# A minibinder against ribosomal protein bS6

The target is bS6, a protein of the bacterial small ribosomal subunit, here from the Terrabacteria group. Its site is a face of beta strands and neighboring loops, mixing hydrophobic and charged side chains.

Target sequence: MKSYDLVYIVRPDLDADALKAVADRMGQRITDQGGTVEAVDVWGKKRMTFTVKKYREGVFVHTRFALDPKKVQEIRRAAALTEDVLRSTITNAVGKLPEPKPEPAPAPATPATVPAPATSAAPAPPAAAVPAEGKAETPEA

Starting binder: SPARWIVEPTPYGRLYVALIPEDARRVEVVFDGDDRPYPASEDRGMIMMFFPKDVILDSDDGTYTYIDADGNERTARIERQ

This is the structural model for those sequences.
């Protein structure tokens, strides 16, 4: 059993009862797989960067749940097959954090023990390259 | 135009959710004022990141990089909605 966060986007033209039914059904799919719904939070209607299935906005729903990791793909499939759900994604609870490796003191190292003060050797930041446009104009296959 | 974060609190941290091109893979985000790349979970153009409460970001705005369907690296802006 591990905790997960599911966020899914519901078409914006459902009334409150229909939206609740979608959320309740998603929760039921989780419990049918032996999981537990820990929280449901409706974030509300949000504008989307892309039009999805002709919608420029959708209602975002967050479900925190516990489930056997082997069963999580069934929840992904159920969300993907639900007609009123435009998009969905699932992460581990607590999320996946990159390892932050900043030294504990990012201030200039002027305290006592600085045996290698090569400050003028710091390279200039690399110029940001414009993204290469390697269009698939060349696929022979 | 830039991708847009939806940022929502939870009892254990903040969730960042955005839509990007559906075929994007290996998504990484660099926030303005931070030089560390953060990998994002992605599923057909819906990305999500989670930050615990003790991780402070100087800005919610930044850039994301990804590999497109042709194998090319792309970079674009992402900003809070």
């Amino acid at each position: 059993m591990k905790s997960y966060d599911l966020v899914y986007i519901v078409r914006p033209d459902l009334d409150a009862d229909a939206l609740k039914a979608v959320a309740d059904r998603m929760g039921q799919r989780i419990t049918d797989q032996g999981g537990t719904v820990e929280a449901v939070d409706v974030w509300g209607k949000k504008r989307m960067t892309f039009t999805v299935k002709k919608y420029r906005e959708g209602v975002f729903v967050h479900t925190r749940f516990a489930l056997d990791p082997k069963k999580v793909q069934e929840i992904r499939r159920a969300a993907a097959l639900t007609e009123d759900v435009l998009r969905s994604t699932i992460t581990n609870a607590v999320g996946k954090l990159p390892e932050p490796k900043p030294e504990p003191a990012p201030a200039p190292a002027t305290p006592a023990t600085v045996p290698a003060p090569a400050t003028s050797a710091a390279p200039a930041p690399p110029a940001a390259a414009v993204p290469a446009e390697g269009k698939a104009e060349t696929p022979e296959a | 135009s830039p991708a847009r974060w939806i940022v929502e609190p939870t009892p254990y941290g903040r969730l960042y959710v955005a839509l990007i091109p559906e075929d994007a893979r290996r998504v990484e985000v660099v926030f303005d004022g931070d030089d560390r790349p953060y990998p994002a979970s992605e599923d057909r153009g819906m990305i999500m990141m989670f930050f615990p409460k003790d991780v402070i970001l100087d800005s919610d705005d930044g850039t994301y990089t990804y590999i497109d369907a042709d194998g090319n690296e792309r970079t674009a802006r992402i900003e809070r909605q």

Every structure and outcome here is computed, and none is measured in a laboratory. Each round mutates the running best and is compared with it. Mutated residues belong to the binder, and the residues they contact belong to the target.

## The binder's first strands

Q: Glu8 lies against Trp43 and forms a salt bridge with Lys46, while Ser41 grazes Thr89 through Thr91. Would you expect Glu8Leu with Ser41Thr to help engagement?

A: No, the pair is predicted to hinder it. Leu8 touches Trp43 and His62, and Thr41 remains peripheral. Losing the salt bridge may outweigh the added nonpolar contact.

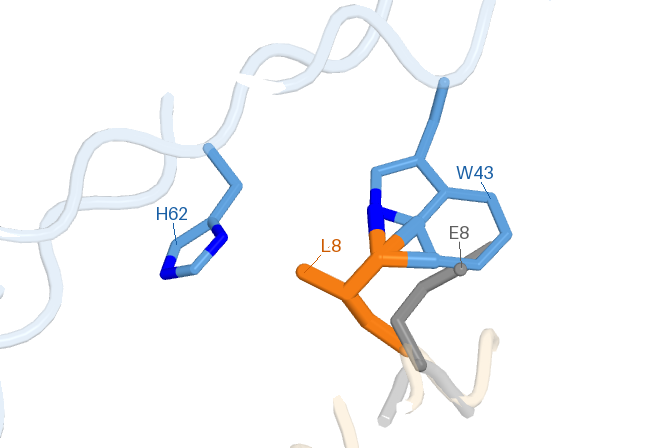
Glu8Leu beside target Trp43 and His62, with the old side chain gray, the new one orange and target residues blue. Here and below, any dashes link polar atoms that lie close in one sampled model; the text follows the consensus of the predictions, so the two can differ.

Q: Leu19, on the second strand, rests on Ile9 and Met48. Would Leu19Met, together with Glu8Leu at the salt bridge, be a gain or a loss?

A: A large predicted loss. The variant finds no reliable placement on the target, so contacts cannot apportion the blame.

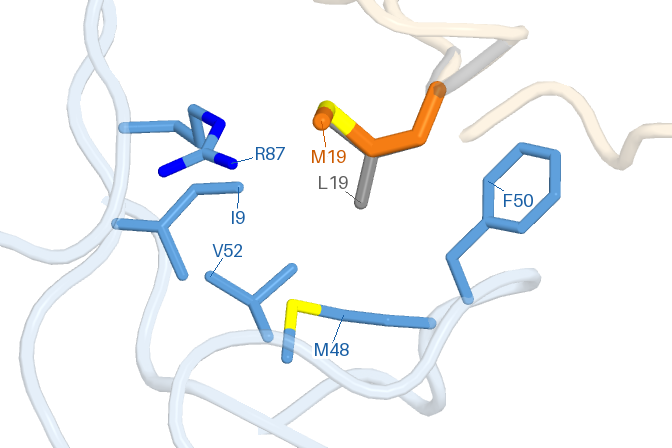
Leu19Met laid onto the earlier pose, near target Ile9, Met48 and Phe50.

## Loops and the fifth strand

Q: Loop residue Pro21 sits on target Phe50, while the binder's own Phe50 skims Val94 through Leu97. How does Pro21Asn with Phe50Met fare?

A: It fares better in the prediction and becomes the running best. Asn21 has no lasting contact, but Met50 settles on Ala93, and in the shifted pose binder Leu19 hydrogen-bonds to Thr49 through the backbone. Flexible methionine may fit here more easily than a ring.

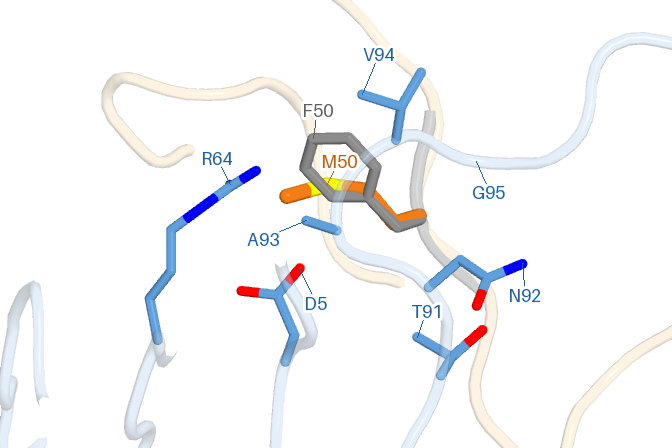
Phe50Met near target Asn92, Ala93 and Val94.

Q: Ile20 brushes target Phe50, and Met50 rests on Ala93. After Ile20Gln and Met50Leu, is binding more or less avid?

A: Much less avid, by prediction. Gln20 stays marginal and Leu50 adds Val94, but binder Leu19 loses its bond to Thr49, and binder Glu22 its salt bridge with Arg87. Those distant losses may be the cost.

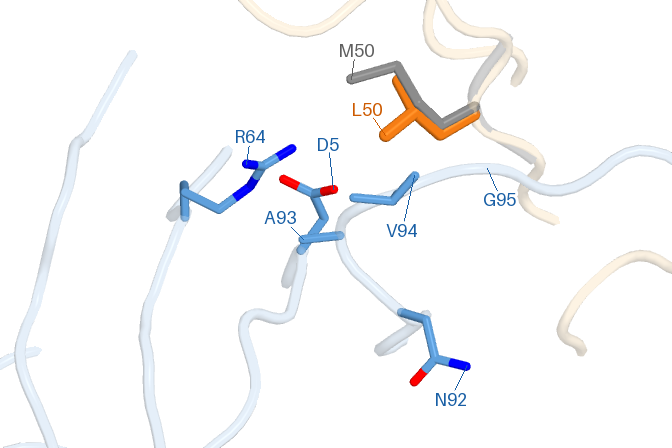
Met50Leu near target Ala93 and Val94.

Q: Loop residue Arg36 just reaches Pro98, and Ile47 has no regular partner. Is the Arg36Leu, Ile47Ser variant a stronger binder?

A: No, it is predicted to be weaker. Neither new residue holds a contact, and the pose moves. Perhaps serine supports the binder's fold less well than isoleucine.

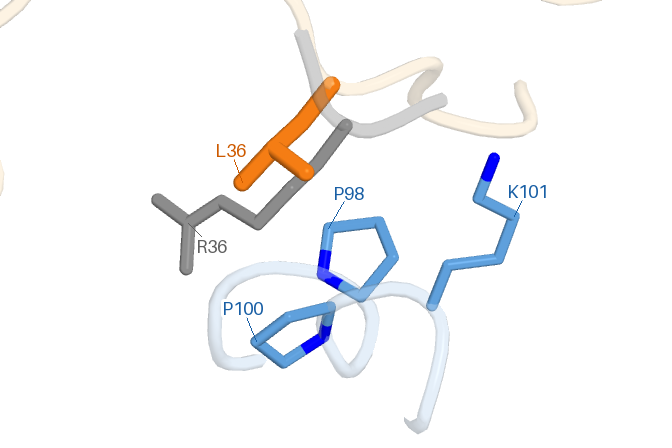
Arg36Leu near target Pro98, Pro100 and Lys101.

## Near target Asp5 and Arg87

Q: Leu15 touches Asp5, Trp43 and His62. Arg44 lies against Arg87, despite their like charges, and makes a backbone hydrogen bond to it. Should Leu15Asp with Arg44Lys help?

A: No, it should greatly hinder engagement, the prediction says. Lys44 keeps the bond, but Asp15 loses His62 and puts negative charge beside Asp5, making repulsion a likely cause.

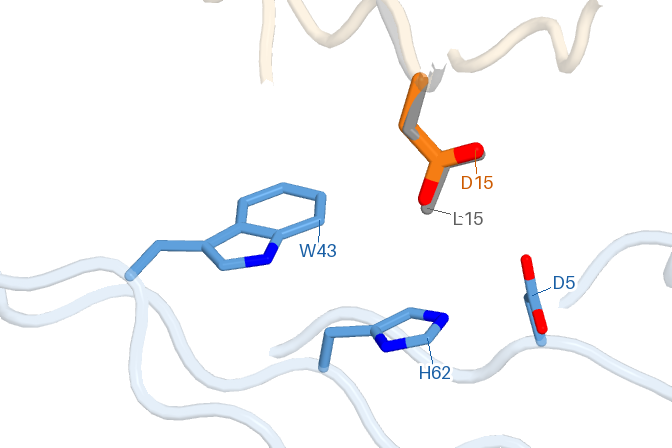
Leu15Asp among target Asp5, Trp43 and His62.

Q: Pro39 has no stable contact, and Asp43, on the fourth strand, grazes Arg87 through Thr89. Would Pro39Val with Asp43Asn be a gain or a loss?

A: A predicted gain, and both are carried forward. Val39 remains unengaged, while Asn43 hydrogen-bonds to the backbone of Ser88 and binder Ser41 gains a bond to Thr91. An amide can donate a hydrogen bond where a carboxylate cannot, which may explain the benefit.

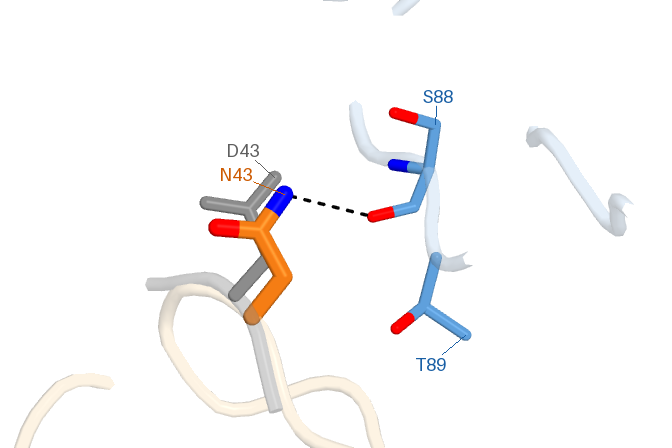
Asp43Asn beside target Ser88 and Thr89.

## Around binder position 48

Q: Met48 covers Leu6, Val7 and Thr89 through Thr91, while loop residue Asp58 has no steady partner. How does Met48Leu with Asp58Tyr compare?

A: It fares far better in the prediction and becomes the running best. Leu48 keeps all those partners except Leu6, and Tyr58 stays unengaged. The pose shifts, bringing binder Asn21 onto target Phe50. Leucine may fit more snugly, though neither mutation is tested alone.

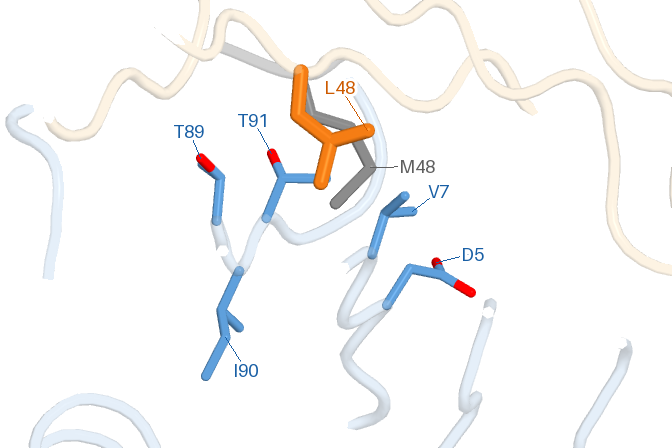
Met48Leu against target Val7 and Thr89 through Thr91.

Q: Glu42 skims Thr89, and Leu48 covers Val7 and Thr89 through Thr91. After Glu42Asp and Leu48Ala, is binding more or less avid?

A: Less avid, as modelled. Asp42 still skims Thr89, but Ala48 reaches only Thr91, probably leaving the patch underfilled.

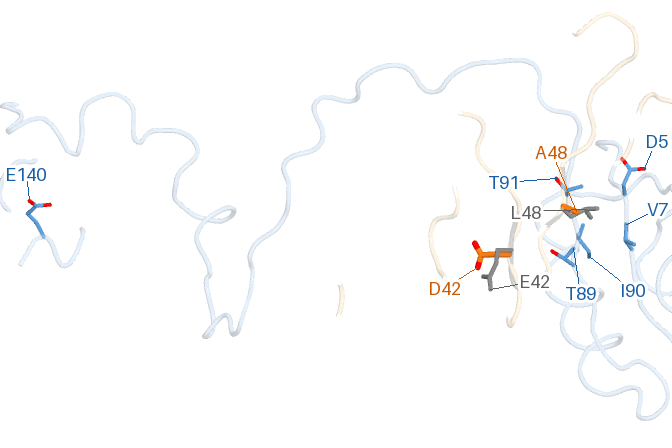
Leu48Ala and Glu42Asp near target Val7 and Thr89 through Thr91.

Q: Arg44 holds Arg87, and Leu48 fills the patch by Val7. Is the Arg44Val, Leu48Gln variant stronger?

A: No, it is predicted to be far weaker. Val44 loses the backbone bond. Gln48 hydrogen-bonds to the backbones of Asp5 and Thr89 but gives up Val7 and Ile90, suggesting that polar bonds replace this packing poorly.

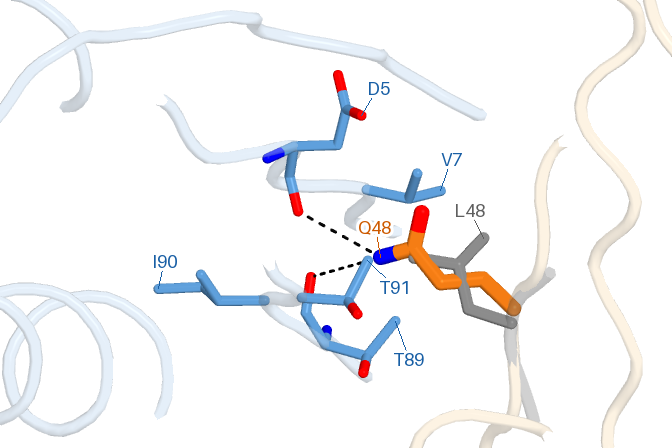
Leu48Gln near target Asp5, Val7 and Thr89.

Q: Alongside Leu48 on its patch, Met50 touches Ala93 and pairs backbone to backbone with Val94. Would you expect Leu48Met with Met50Asn to help?

A: No, the pair is expected to hinder engagement. Met48 keeps the patch and adds Asp5, while Asn50 bonds to Asp5 and the Asn92 backbone. Yet the Val94 pairing disappears, as does binder Met46's backbone bond to Thr89, so the strand may align less well.

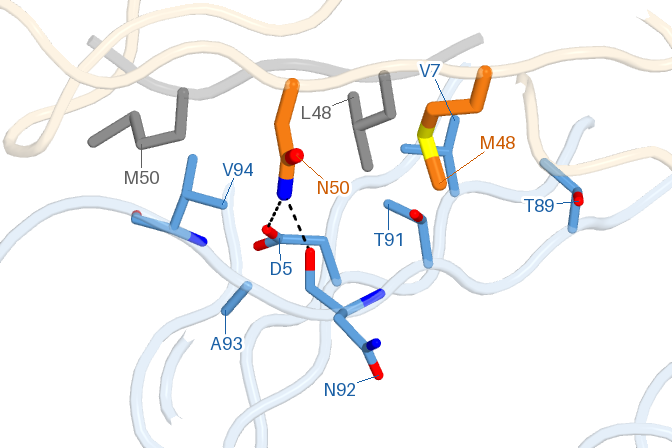
Leu48Met and Met50Asn near target Asp5, Val7, Asn92 and Val94.

## Along the target's Arg87 to Thr91 strand and its surroundings

Q: Ser41 hydrogen-bonds to Thr91, and Arg44 to Arg87. Would Ser41Gly with Arg44Lys be a gain or a loss?

A: A large predicted loss. Both new residues only graze their partners, and binder Met46 loses its bond to Thr89. Glycine removes the hydroxyl and may loosen the strand, although lysine could contribute too.

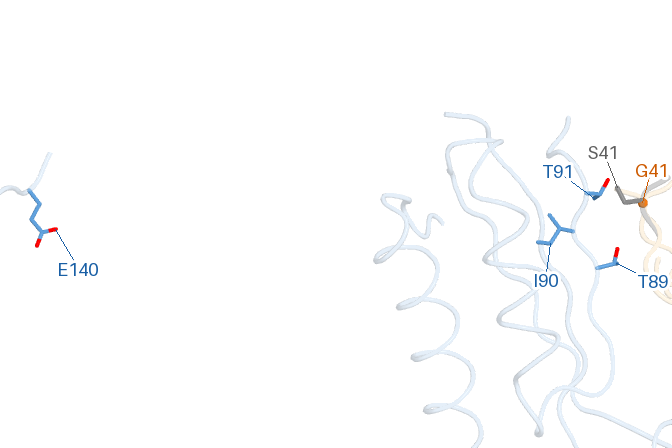
Ser41Gly near target Thr89 through Thr91.

Q: Glu42 lightly touches Thr89, and Tyr58 has no consistent contact. How does Glu42Pro with Tyr58Phe fare?

A: Far worse, by prediction. Neither new residue engages the target, and binder Ser41 lets go of Thr91. Proline lacks a backbone NH and may distort this strand.

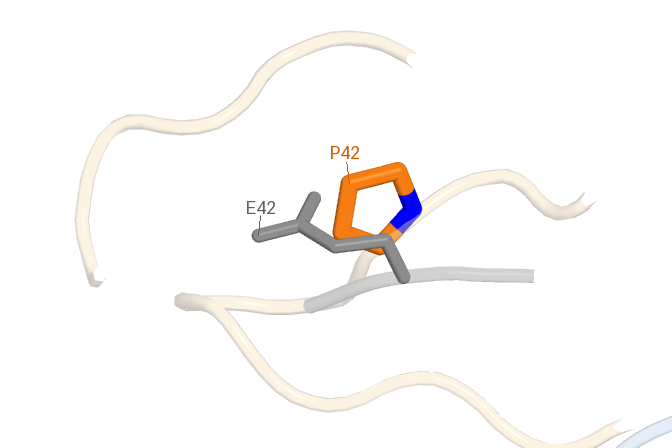
Glu42Pro, with no target residue close enough to draw.

Q: Loop residues Asp54 and Ile56 make no lasting contacts. After Asp54Asn and Ile56Val, is binding more or less avid?

A: Apparently neither; predicted binding looks unchanged, and the running best stays. The pose shifts, but both positions remain unengaged, which probably explains their tolerance.

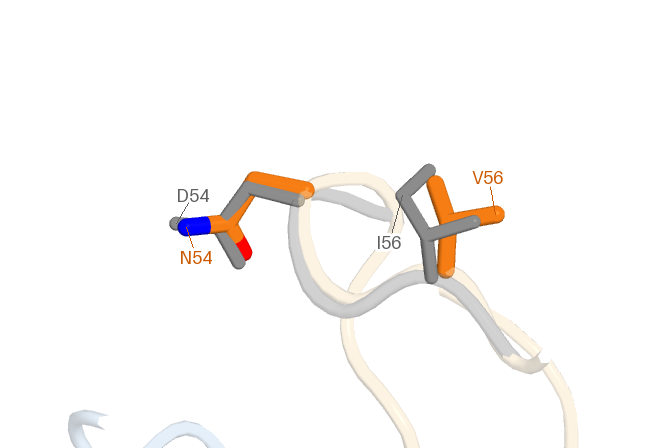
Asp54Asn and Ile56Val, with no target residue close enough to draw.

Q: Ile20 brushes target Phe50, and Leu48 covers Val7 and Thr89 through Thr91. Is the Ile20Tyr, Leu48Tyr variant stronger?

A: No, much weaker in the prediction. Tyr20 stays marginal, while Tyr48 hydrogen-bonds to Asp5 but loses Thr89 and Ile90 as the pose moves. The ring may be too bulky.

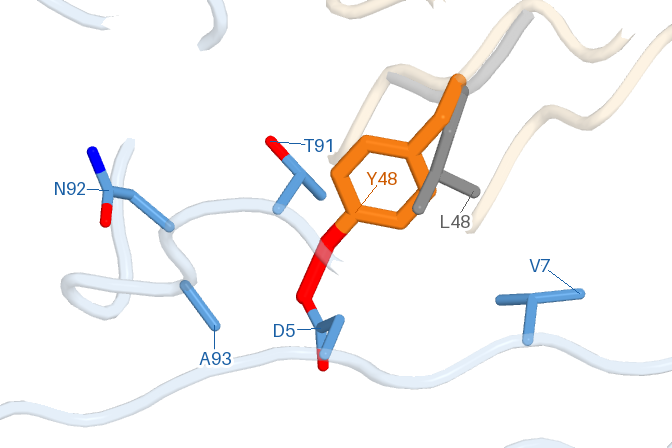
Leu48Tyr near target Asp5, Val7 and Thr91.

Q: Ser41 bonds to Thr91, while Met46 spans Val7, Ile9 and Arg87 through Thr89. Should Ser41Tyr with Met46Phe help?

A: No, it is predicted to hinder engagement severely. Tyr41 touches Thr91 and Val94 without the hydrogen bond, and Phe46 loses Val7 and the backbone bond to Thr89. Binder Leu19 also leaves Ile9 and target Met48, so the rings may be crowding the interface.

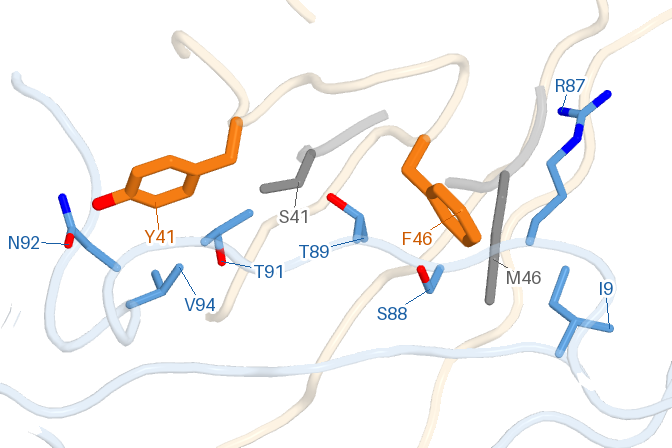
Met46Phe and Ser41Tyr near target Ile9, Thr89, Thr91 and Val94.

## What the target wants

The best design comes from round 8 and is predicted to bind far better than the start, with a confidently modelled interface. It carries Pro21Asn, Pro39Val, Asp43Asn, Met48Leu, Phe50Met and Asp58Tyr.

Final binder: SPARWIVEPTPYGRLYVALINEDARRVEVVFDGDDRPYVASENRGMILMMFPKDVILYSDDGTYTYIDADGNERTARIERQ

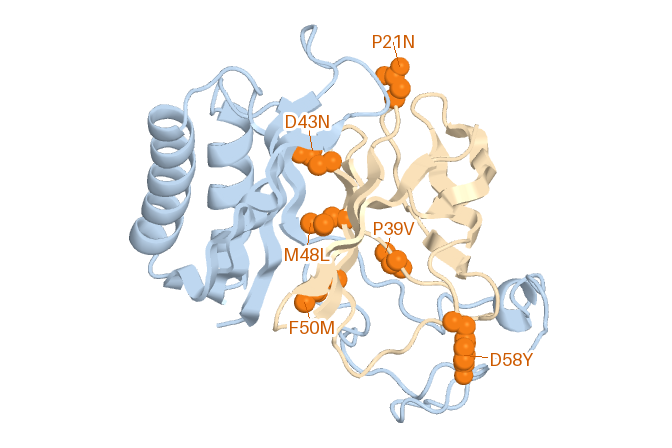
The final complex, with the target pale blue, the binder pale orange and changed side chains as orange spheres.

Because mutations come in pairs, individual preferences are inferences. The predictions favor medium-sized nonpolar side chains on the binder's fifth strand: Met46 and Leu48 over target Val7 and Thr89, and Met50 at target Ala93. Binder Leu15 and Leu19 extend that packing to target Trp43 and Ile9.

They also favor keeping the binder's polar anchors: Ser41 to target Thr91, Asn43 to Ser88, Arg44 to Arg87, and Glu8 to Lys46. They disfavor negative charge beside target Asp5, tiny or polar residues at binder position 48, rings at 41, 46 or 48, and glycine or proline in the binder's fourth strand.